Client: How can a nanobody grip a surface that combines hydrophobic side chains, charged loops and backbone groups needing hydrogen-bond partners? My target is a major tropism determinant N-terminal domain-containing protein from Caudoviricetes, possibly just one domain of it.

Target sequence: MAYFAKVENGIVTEVIRAEQDFIDAGYVGDPSLWVQTSYNTRGNVHYAPQPENPPFTPDGGIALRGNFAGVGHTYDKENDVFYQPRPNDLNNVPCESWELSKETWLWTCPIPAPKSEGNWGWDEQKQEWVNVNV

Starting nanobody: EVQLVESGGGLVQPGGSLRLSCAASGFYNGGYAEYWVRQAPGKGLEWVSEISLIGGTKKYPDSVKGRFTISRDNAKNTLYLQMNSLRPEDTAVYYCAKETLLGGAYIKTYRGQGTLVTVSS

Folding the sequences together gives this model.
């Protein structure tokens, strides 16, 4: 059993758990639309299977395609990776200044969050982190 | 449950070395900055090291550059601070901290309980 993402025009439209043979036999349509993804994978790191309240422990496993795929994520065929859509800021504005890291395939703010403990939301227009109510 | 637990503090003579550890649970590696800050008696927090997971960049203020080294062991989800050539002014409670992405463009910053380093002749 493995996880498979259905990719249409570079966008994940479905994620299922199946045997490869089930995919190959065409039981869920064209097998060529389905790309394997790894459940315990994020930021180019594979983690040990998690208990109900998990510590996330890297296990040295294969971080297949960088991140576990979700519906609405992008499959980048050239780099053979999955990544999330560009996030929106605290005002629901797309974070156009954020860049996709080629080391982690995660969206990354150009300005580090403040070192003070707290909850911080990004304001794209002001280009700053704002302490937000929890 | 999210936890950061520092260890490795203690009493050391000037010129000595200590290695601090920060065991993290409930955090993913990748995409998040990790760092050490310290608080000397009667002073505010001072940043002493940062490791950026974007490109693996390590940064230090001049006060510790060349003496302190931040590192991490991804297999153990553990952050380290190697402190060499310690001076009395390095005496402080040392805290590790980690950013976690909450969703959208929101980050929560966590800090551990701290470990005391005393440098005294």
């Amino acid at each position: 059993m493995a996880y498979f993402a259905k990719v249409e025009n570079g966008i994940v439209t479905e994620v299922i758990r199946a045997e490869q043979d089930f995919i190959d036999a065409g039981y869920v349509g064209d097998p060529s639309l389905w790309v394997q993804t790894s459940y315990n994978t994020r930021g180019n790191v594979h983690y040990a299977p998690q208990p109900e309240n998990p510590p996330f422990t890297p296990d040295g496993g294969i971080a297949l395609r960088g991140n576990f795929a979700g519906v609405g994520h992008t499959y980048d065929k050239e780099n053979d990776v999955f990544y999330q859509p560009r996030p929106n800021d605290l005002n629901n504005v797309p974070c156009e200044s954020w860049e996709l890291s080629k080391e982690t395939w995660l969206w990354t703010c150009p300005i580090p969050a403040p070192k003070s403990e707290g909850n911080w939301g990004w304001d794209e227009q002001k280009q700053e982190w704002v302490n937000v109510n929890v | 449950e999210v936890q950061l637990v520092e260890s490795g503090g203690g009493l050391v003579q000037p010129g000595g070395s200590l290695r601090l550890s920060c065991a993290a649970s409930g955090f993913y590696n990748g995409g998040y900055a990790e760092y050490w800050v310290r608080q000397a008696p009667g002073k505010g927090l001072e940043w002493v090291s940062e490791i950026s997971l974007i490109g693996g960049t390590k940064k230090y203020p001049d006060s510790v550059k060349g003496r302190f080294t931040i590192s991490r062991d991804n297999a153990k989800n553990t952050l380290y601070l190697q402190m060499n050539s310690l001076r009395p002014e390095d005496t402080a409670v040392y805290y590790c901290a980690k950013e976690t992405l909450l969703g959208g463009a929101y980050i929560k910053t966590y800090r551990g309980q701290g470990t005391l380093v005393t440098v005294s002749s």

Consultant: It has to match both shape and chemistry. All effects on binding discussed here are computed, as are the structures; none is measured. Numbering runs sequentially along each chain, with no antibody scheme. Each mutant is compared with the reference, the best design so far.

Client: What does Tyr106Arg do in the binder's CDR3 loop?

Consultant: Predicted stability stays about the same. Tyrosine lies against target Leu90, Gly121 and Val132, while arginine keeps only Leu90, so the other contacts seem dispensable here. The starting design remains the reference.

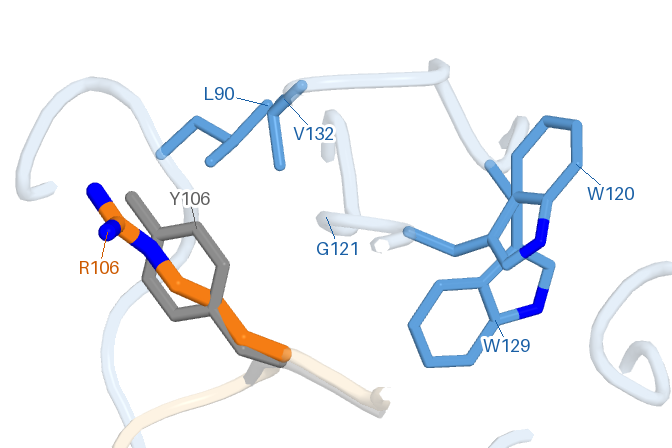
Tyr106Arg near target Leu90, Gly121 and Val132, with the old side chain gray, the new one orange and target residues blue. Each close-up shows one of several predicted models, with close polar atoms joined by dashes; a bond that most other predictions lack is treated as absent in the text.

Client: And Gly26Trp, in CDR1?

Consultant: It is predicted to make little difference. Glycine grazes target Pro55 and Phe56; with tryptophan, the binder shifts and the large ring finds no lasting partner.

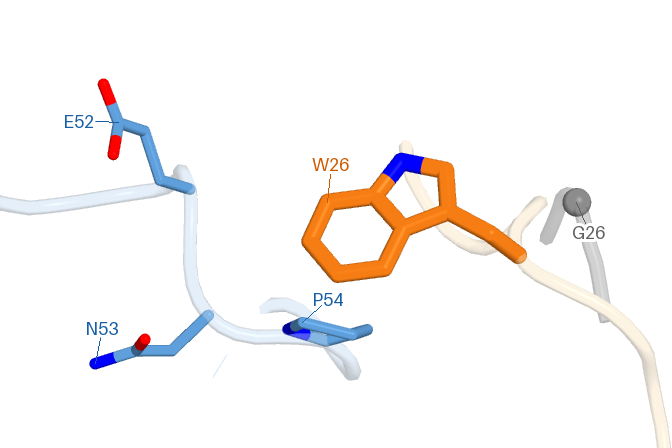
Gly26Trp near target Glu52, Asn53 and Pro54, with the old binder overlaid on the new pose.

Client: What about Ala105Trp in CDR3?

Consultant: That is predicted to destabilize the complex. Alanine rests against target Trp98 while its backbone hydrogen-bonds to the backbones of target Asn88 and Trp122. The mutant cannot be placed reliably, but such close pairing may leave no room for a ring.

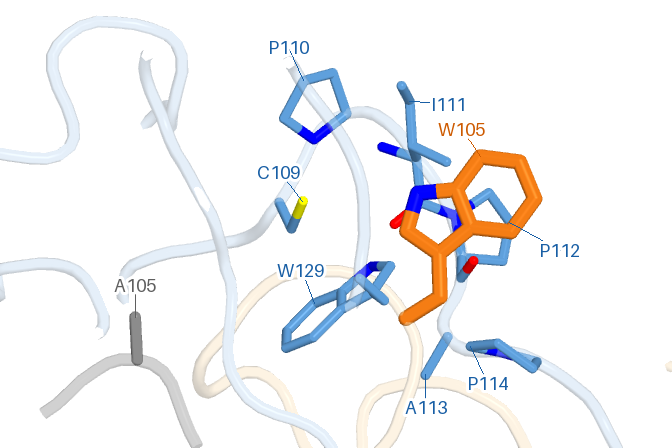
Ala105Trp overlaid on the earlier pose, near target Pro112, Ala113 and Trp129.

Client: And Ala105Gln?

Consultant: Destabilization is predicted again, with no dependable binding arrangement. Glutamine is flexible and polar, unlike tryptophan, so their shared drawback is probably being larger than alanine.

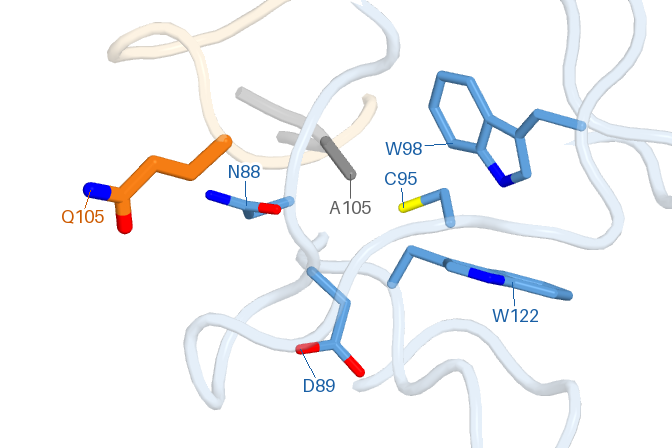
Ala105Gln overlaid on the earlier pose, near target Asn88, Trp98 and Trp122.

Client: How does Ile54Trp fare in CDR2?

Consultant: The modelled complex is about as stable as before. Isoleucine touches target Thr108, whereas tryptophan meets target Val45 and Tyr47 as the binder moves, apparently an even trade.

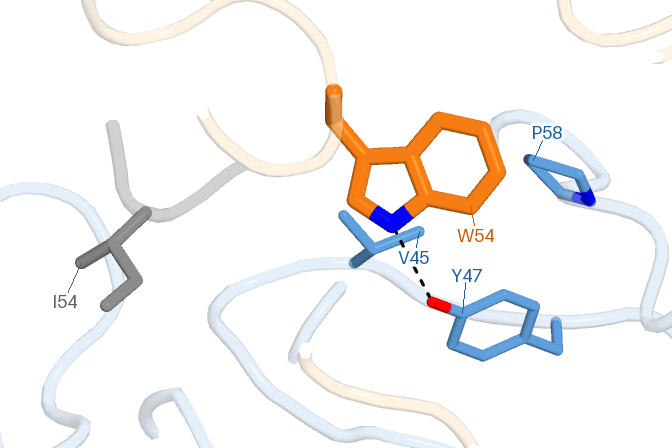
Ile54Trp near target Val45, Tyr47 and Pro58, with the old binder overlaid on the new pose.

Client: What happens with Tyr106Met?

Consultant: It is predicted to be roughly neutral. The binder repositions, and methionine keeps target Gly121 but gives up Leu90 and Val132. Like arginine, it suggests that a long, flexible chain can stand in for this ring.

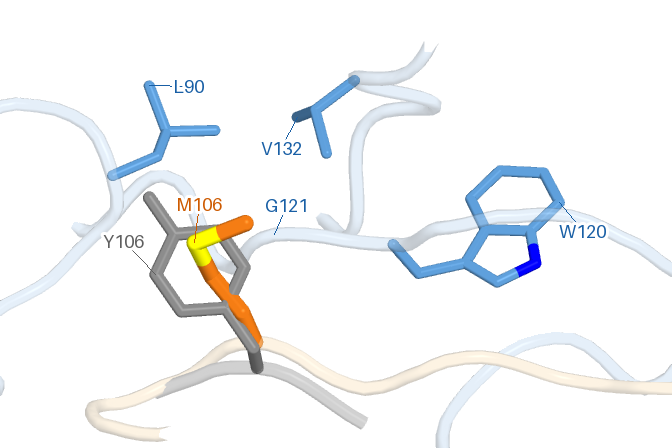
Tyr106Met beside target Leu90, Gly121 and Val132.

Client: And Gly104Met, in CDR3?

Consultant: This change is predicted to destabilize the complex. Glycine only brushes target Pro87 and Asn88, and the mutant's placement is too uncertain to describe new contacts. Light contact need not mean spare room.

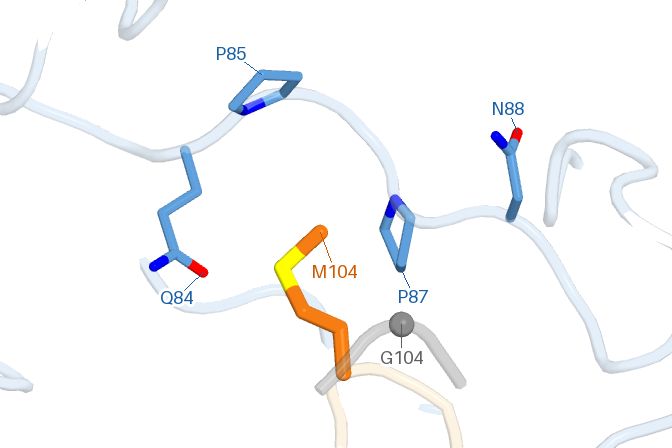
Gly104Met near target Gln84, Pro85, Pro87 and Asn88.

Client: What about Gly104Ser?

Consultant: It too is predicted to destabilize the complex, leaving no trustworthy pose. Serine is small, so either the space beside target Pro87 and Asn88 is very tight or the loop may need backbone angles that favor glycine.

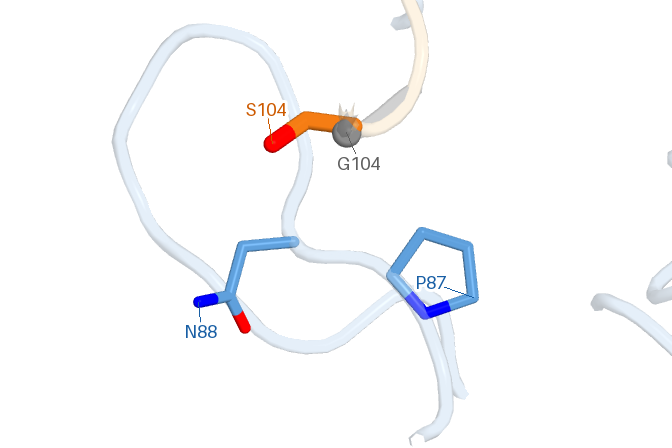
Gly104Ser beside target Pro87 and Asn88.

Client: And Gly104Trp?

Consultant: The prediction is a less stable complex. Tryptophan can stack against proline, but no convincing arrangement emerges to replace glycine's light contact with target Pro87.

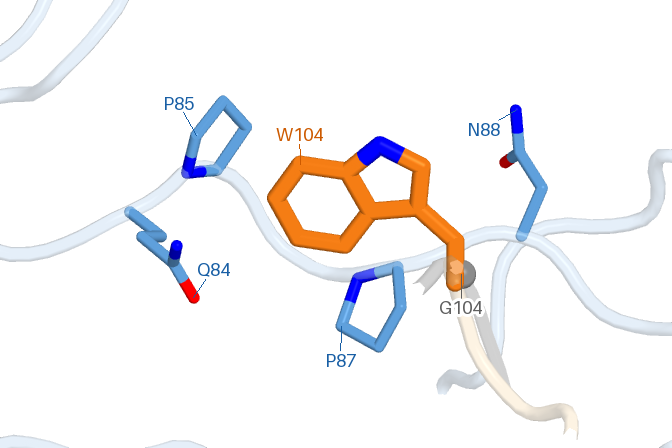
Gly104Trp near target Gln84, Pro85, Pro87 and Asn88.

Client: What does Gly55Tyr do in CDR2?

Consultant: Computed stability is essentially unchanged. Glycine has no regular partner, while tyrosine leans on target Thr104 and hydrogen-bonds to it. The pose moves: binder Glu99 gains a salt bridge with target Lys115, but binder Tyr28 leaves target Phe56. Gains and losses may cancel.

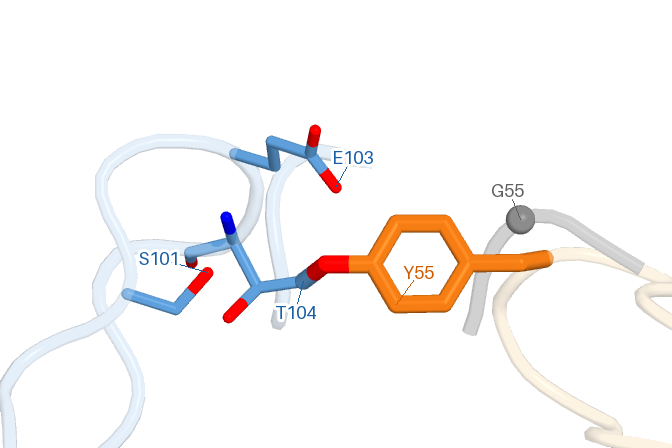
Gly55Tyr near target Ser101, Glu103 and Thr104, with the old binder overlaid on the new pose.

Client: How about Gly104Arg?

Consultant: Arginine is predicted to destabilize the complex, and its contacts cannot be assigned with confidence. Hydrophobic, small polar, aromatic and charged replacements all fare worse, which suggests that having no side chain is what matters.

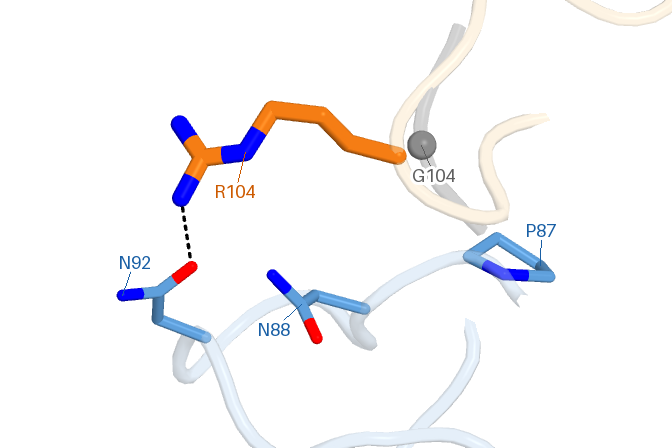
Gly104Arg near target Pro87, Asn88 and Asn92.

Client: And Ile107Tyr, in CDR3?

Consultant: It is predicted to destabilize the complex, so the starting design is still the reference. Isoleucine nestles against target Ala113 and Trp129 while pairing backbones with target Trp120. The mutant has no reliable pose; a longer ring with a polar tip may suit this hydrophobic spot poorly.

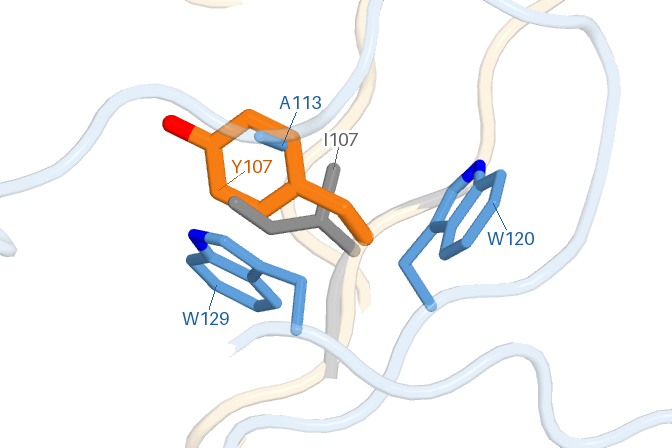
Ile107Tyr among target Ala113, Trp120 and Trp129.

Client: What about Gly30Pro in CDR1?

Consultant: This is predicted to stabilize the complex, and the mutant becomes the reference. Glycine skims target Thr104 and Leu106. In the shifted pose, proline sits against target Arg42 and Phe56, and binder framework residue Asn74 reaches target Pro58. Proline adds nonpolar surface and restricts the loop's motion, and either could help.

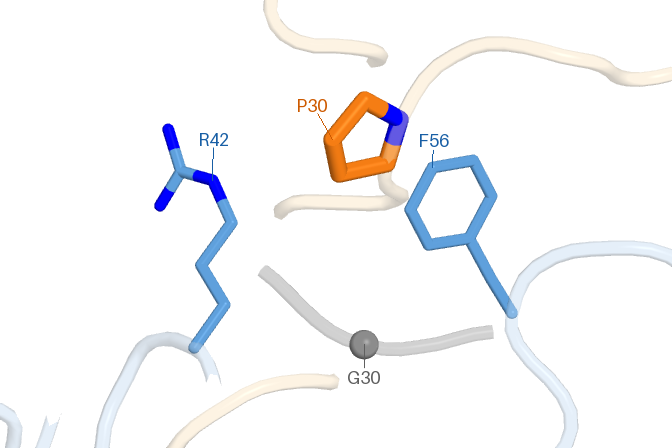
Gly30Pro beside target Arg42 and Phe56, with the old binder overlaid on the new pose.

Client: With that proline in place, what does Leu102Val do in CDR3?

Consultant: The modelled complex is destabilized. Leucine just reaches target Asn119, and the shorter valine has no persistent contact. So faint a contact does not readily explain the result.

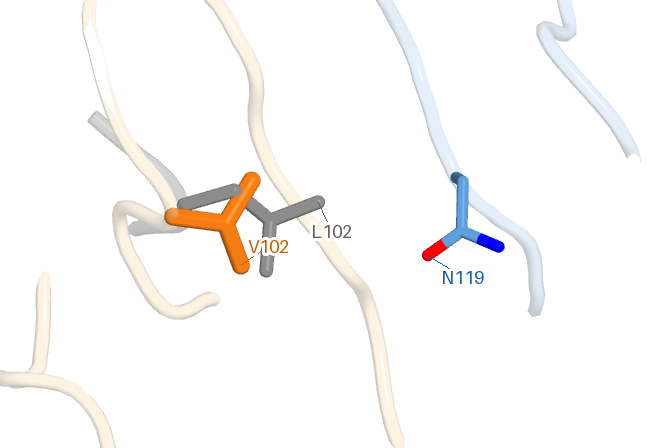
Leu102Val near target Asn119.

Client: And Ile107Tyr on this reference?

Consultant: Once more it is predicted to destabilize the complex. Tyrosine keeps the backbone bond to target Trp120 and contact with Trp129, but exchanges target Ala113 for Trp98. Binder Thr109 also gains a hydrogen bond to the backbone of target Pro114. The contacts alone do not explain the decline; isoleucine's shape may simply fit better.

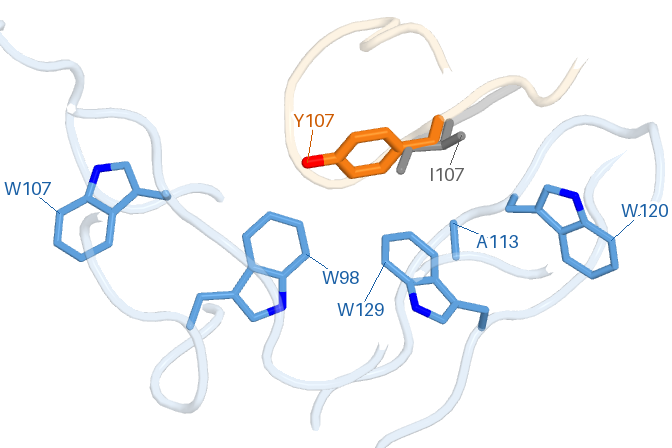
Ile107Tyr among target Trp98, Ala113, Trp120 and Trp129.

Client: How does Tyr106His fare?

Consultant: Histidine is predicted to destabilize the complex. It retains target Leu90 and Gly121 but loses Val132. Arginine and methionine also lose Val132 with no predicted penalty, so that is not a sufficient explanation. The short, polar ring or the different reference may matter.

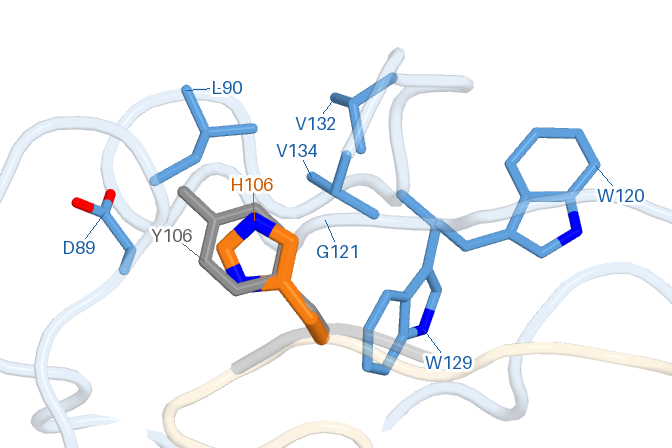
Tyr106His beside target Leu90, Gly121 and Val132.

Client: What about Glu99Gln in CDR3?

Consultant: A more stable complex is predicted, and the change joins Gly30Pro in the reference. Glutamate forms a salt bridge with target Lys115; glutamine instead hydrogen-bonds to the backbone of target Ala113 and Pro114. Binder Thr109 gains a bond to that proline's backbone too. An amide can donate hydrogen bonds to backbone carbonyls, which a carboxylate cannot, and this plausibly outweighs the lost charge pair.

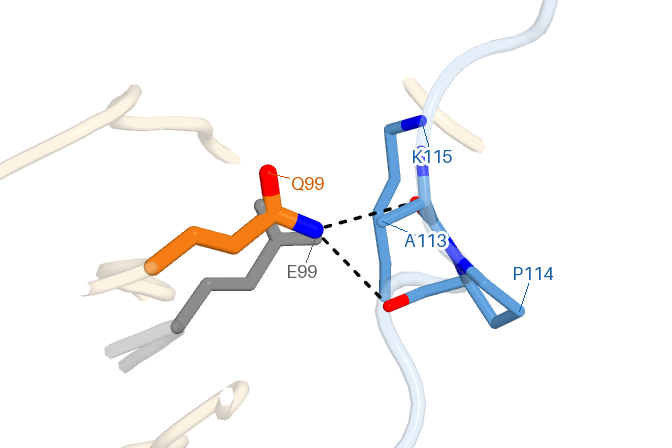
Glu99Gln beside target Ala113, Pro114 and Lys115.

Client: And Gly55Thr?

Consultant: It is predicted to stabilize the complex greatly, and is carried forward. Glycine grazes target Glu103, and threonine makes only glancing contact with target Ser101, Glu103 and Thr108.

More happens nearby. Binder Tyr32 now lies against target Thr108 and hydrogen-bonds to it, and the backbone of binder Ile54 bonds to target Ser101. Meanwhile, hydrogen bonds from binder Gly31 to target Tyr47 and from binder Ser52 to target Glu103 disappear, as does binder Leu53's contact with target Val45. Threonine, branched close to the backbone, may reshape CDR2 so that its neighbors fit better. Tyrosine's neutral result, though on a different reference, suggests that merely replacing glycine is not enough.

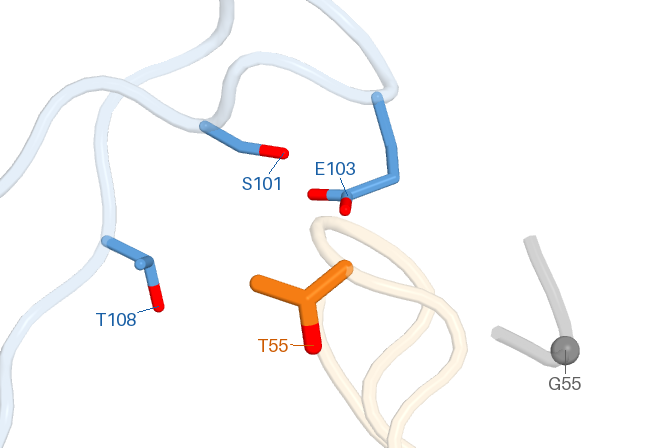
Gly55Thr near target Ser101, Glu103 and Thr108, with the old binder overlaid on the new pose.

Client: Which design ranks highest overall?

Consultant: Gly30Pro + Glu99Gln + Gly55Thr. Its interface is modelled with confidence, and its complex is predicted to be far more stable than the starting one.

Final sequence: EVQLVESGGGLVQPGGSLRLSCAASGFYNPGYAEYWVRQAPGKGLEWVSEISLITGTKKYPDSVKGRFTISRDNAKNTLYLQMNSLRPEDTAVYYCAKQTLLGGAYIKTYRGQGTLVTVSS

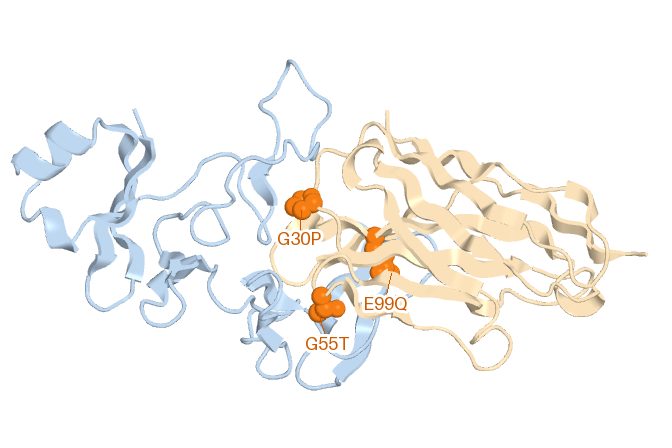
The whole final complex, with the target pale blue, the binder pale orange and the side chains that differ from the start as orange spheres.

Client: So what does this target want from a binder?

Consultant: The predictions favor a CDR3 that pairs backbone to backbone with it: binder Ala105 with target Asn88 and Trp122, binder Ile107 with target Trp120, and binder Thr109 with target Gly118. Along that binder loop, they favor a neutral hydrogen-bond donor at 99, leucine over valine at 102, glycine at 104, a small side chain at 105 and a branched aliphatic one at 107. Elsewhere, they favor proline at 30, against target Arg42 and Phe56, and threonine at 55, with binder Tyr32 and Ile54 gathered around target Thr108.

Position 106 tolerates arginine or methionine in the starting design, while tryptophan at 26 or 54 brings no predicted gain. The predictions argue against any side chain at 104, bulk at 105, histidine at 106 and tyrosine at 107.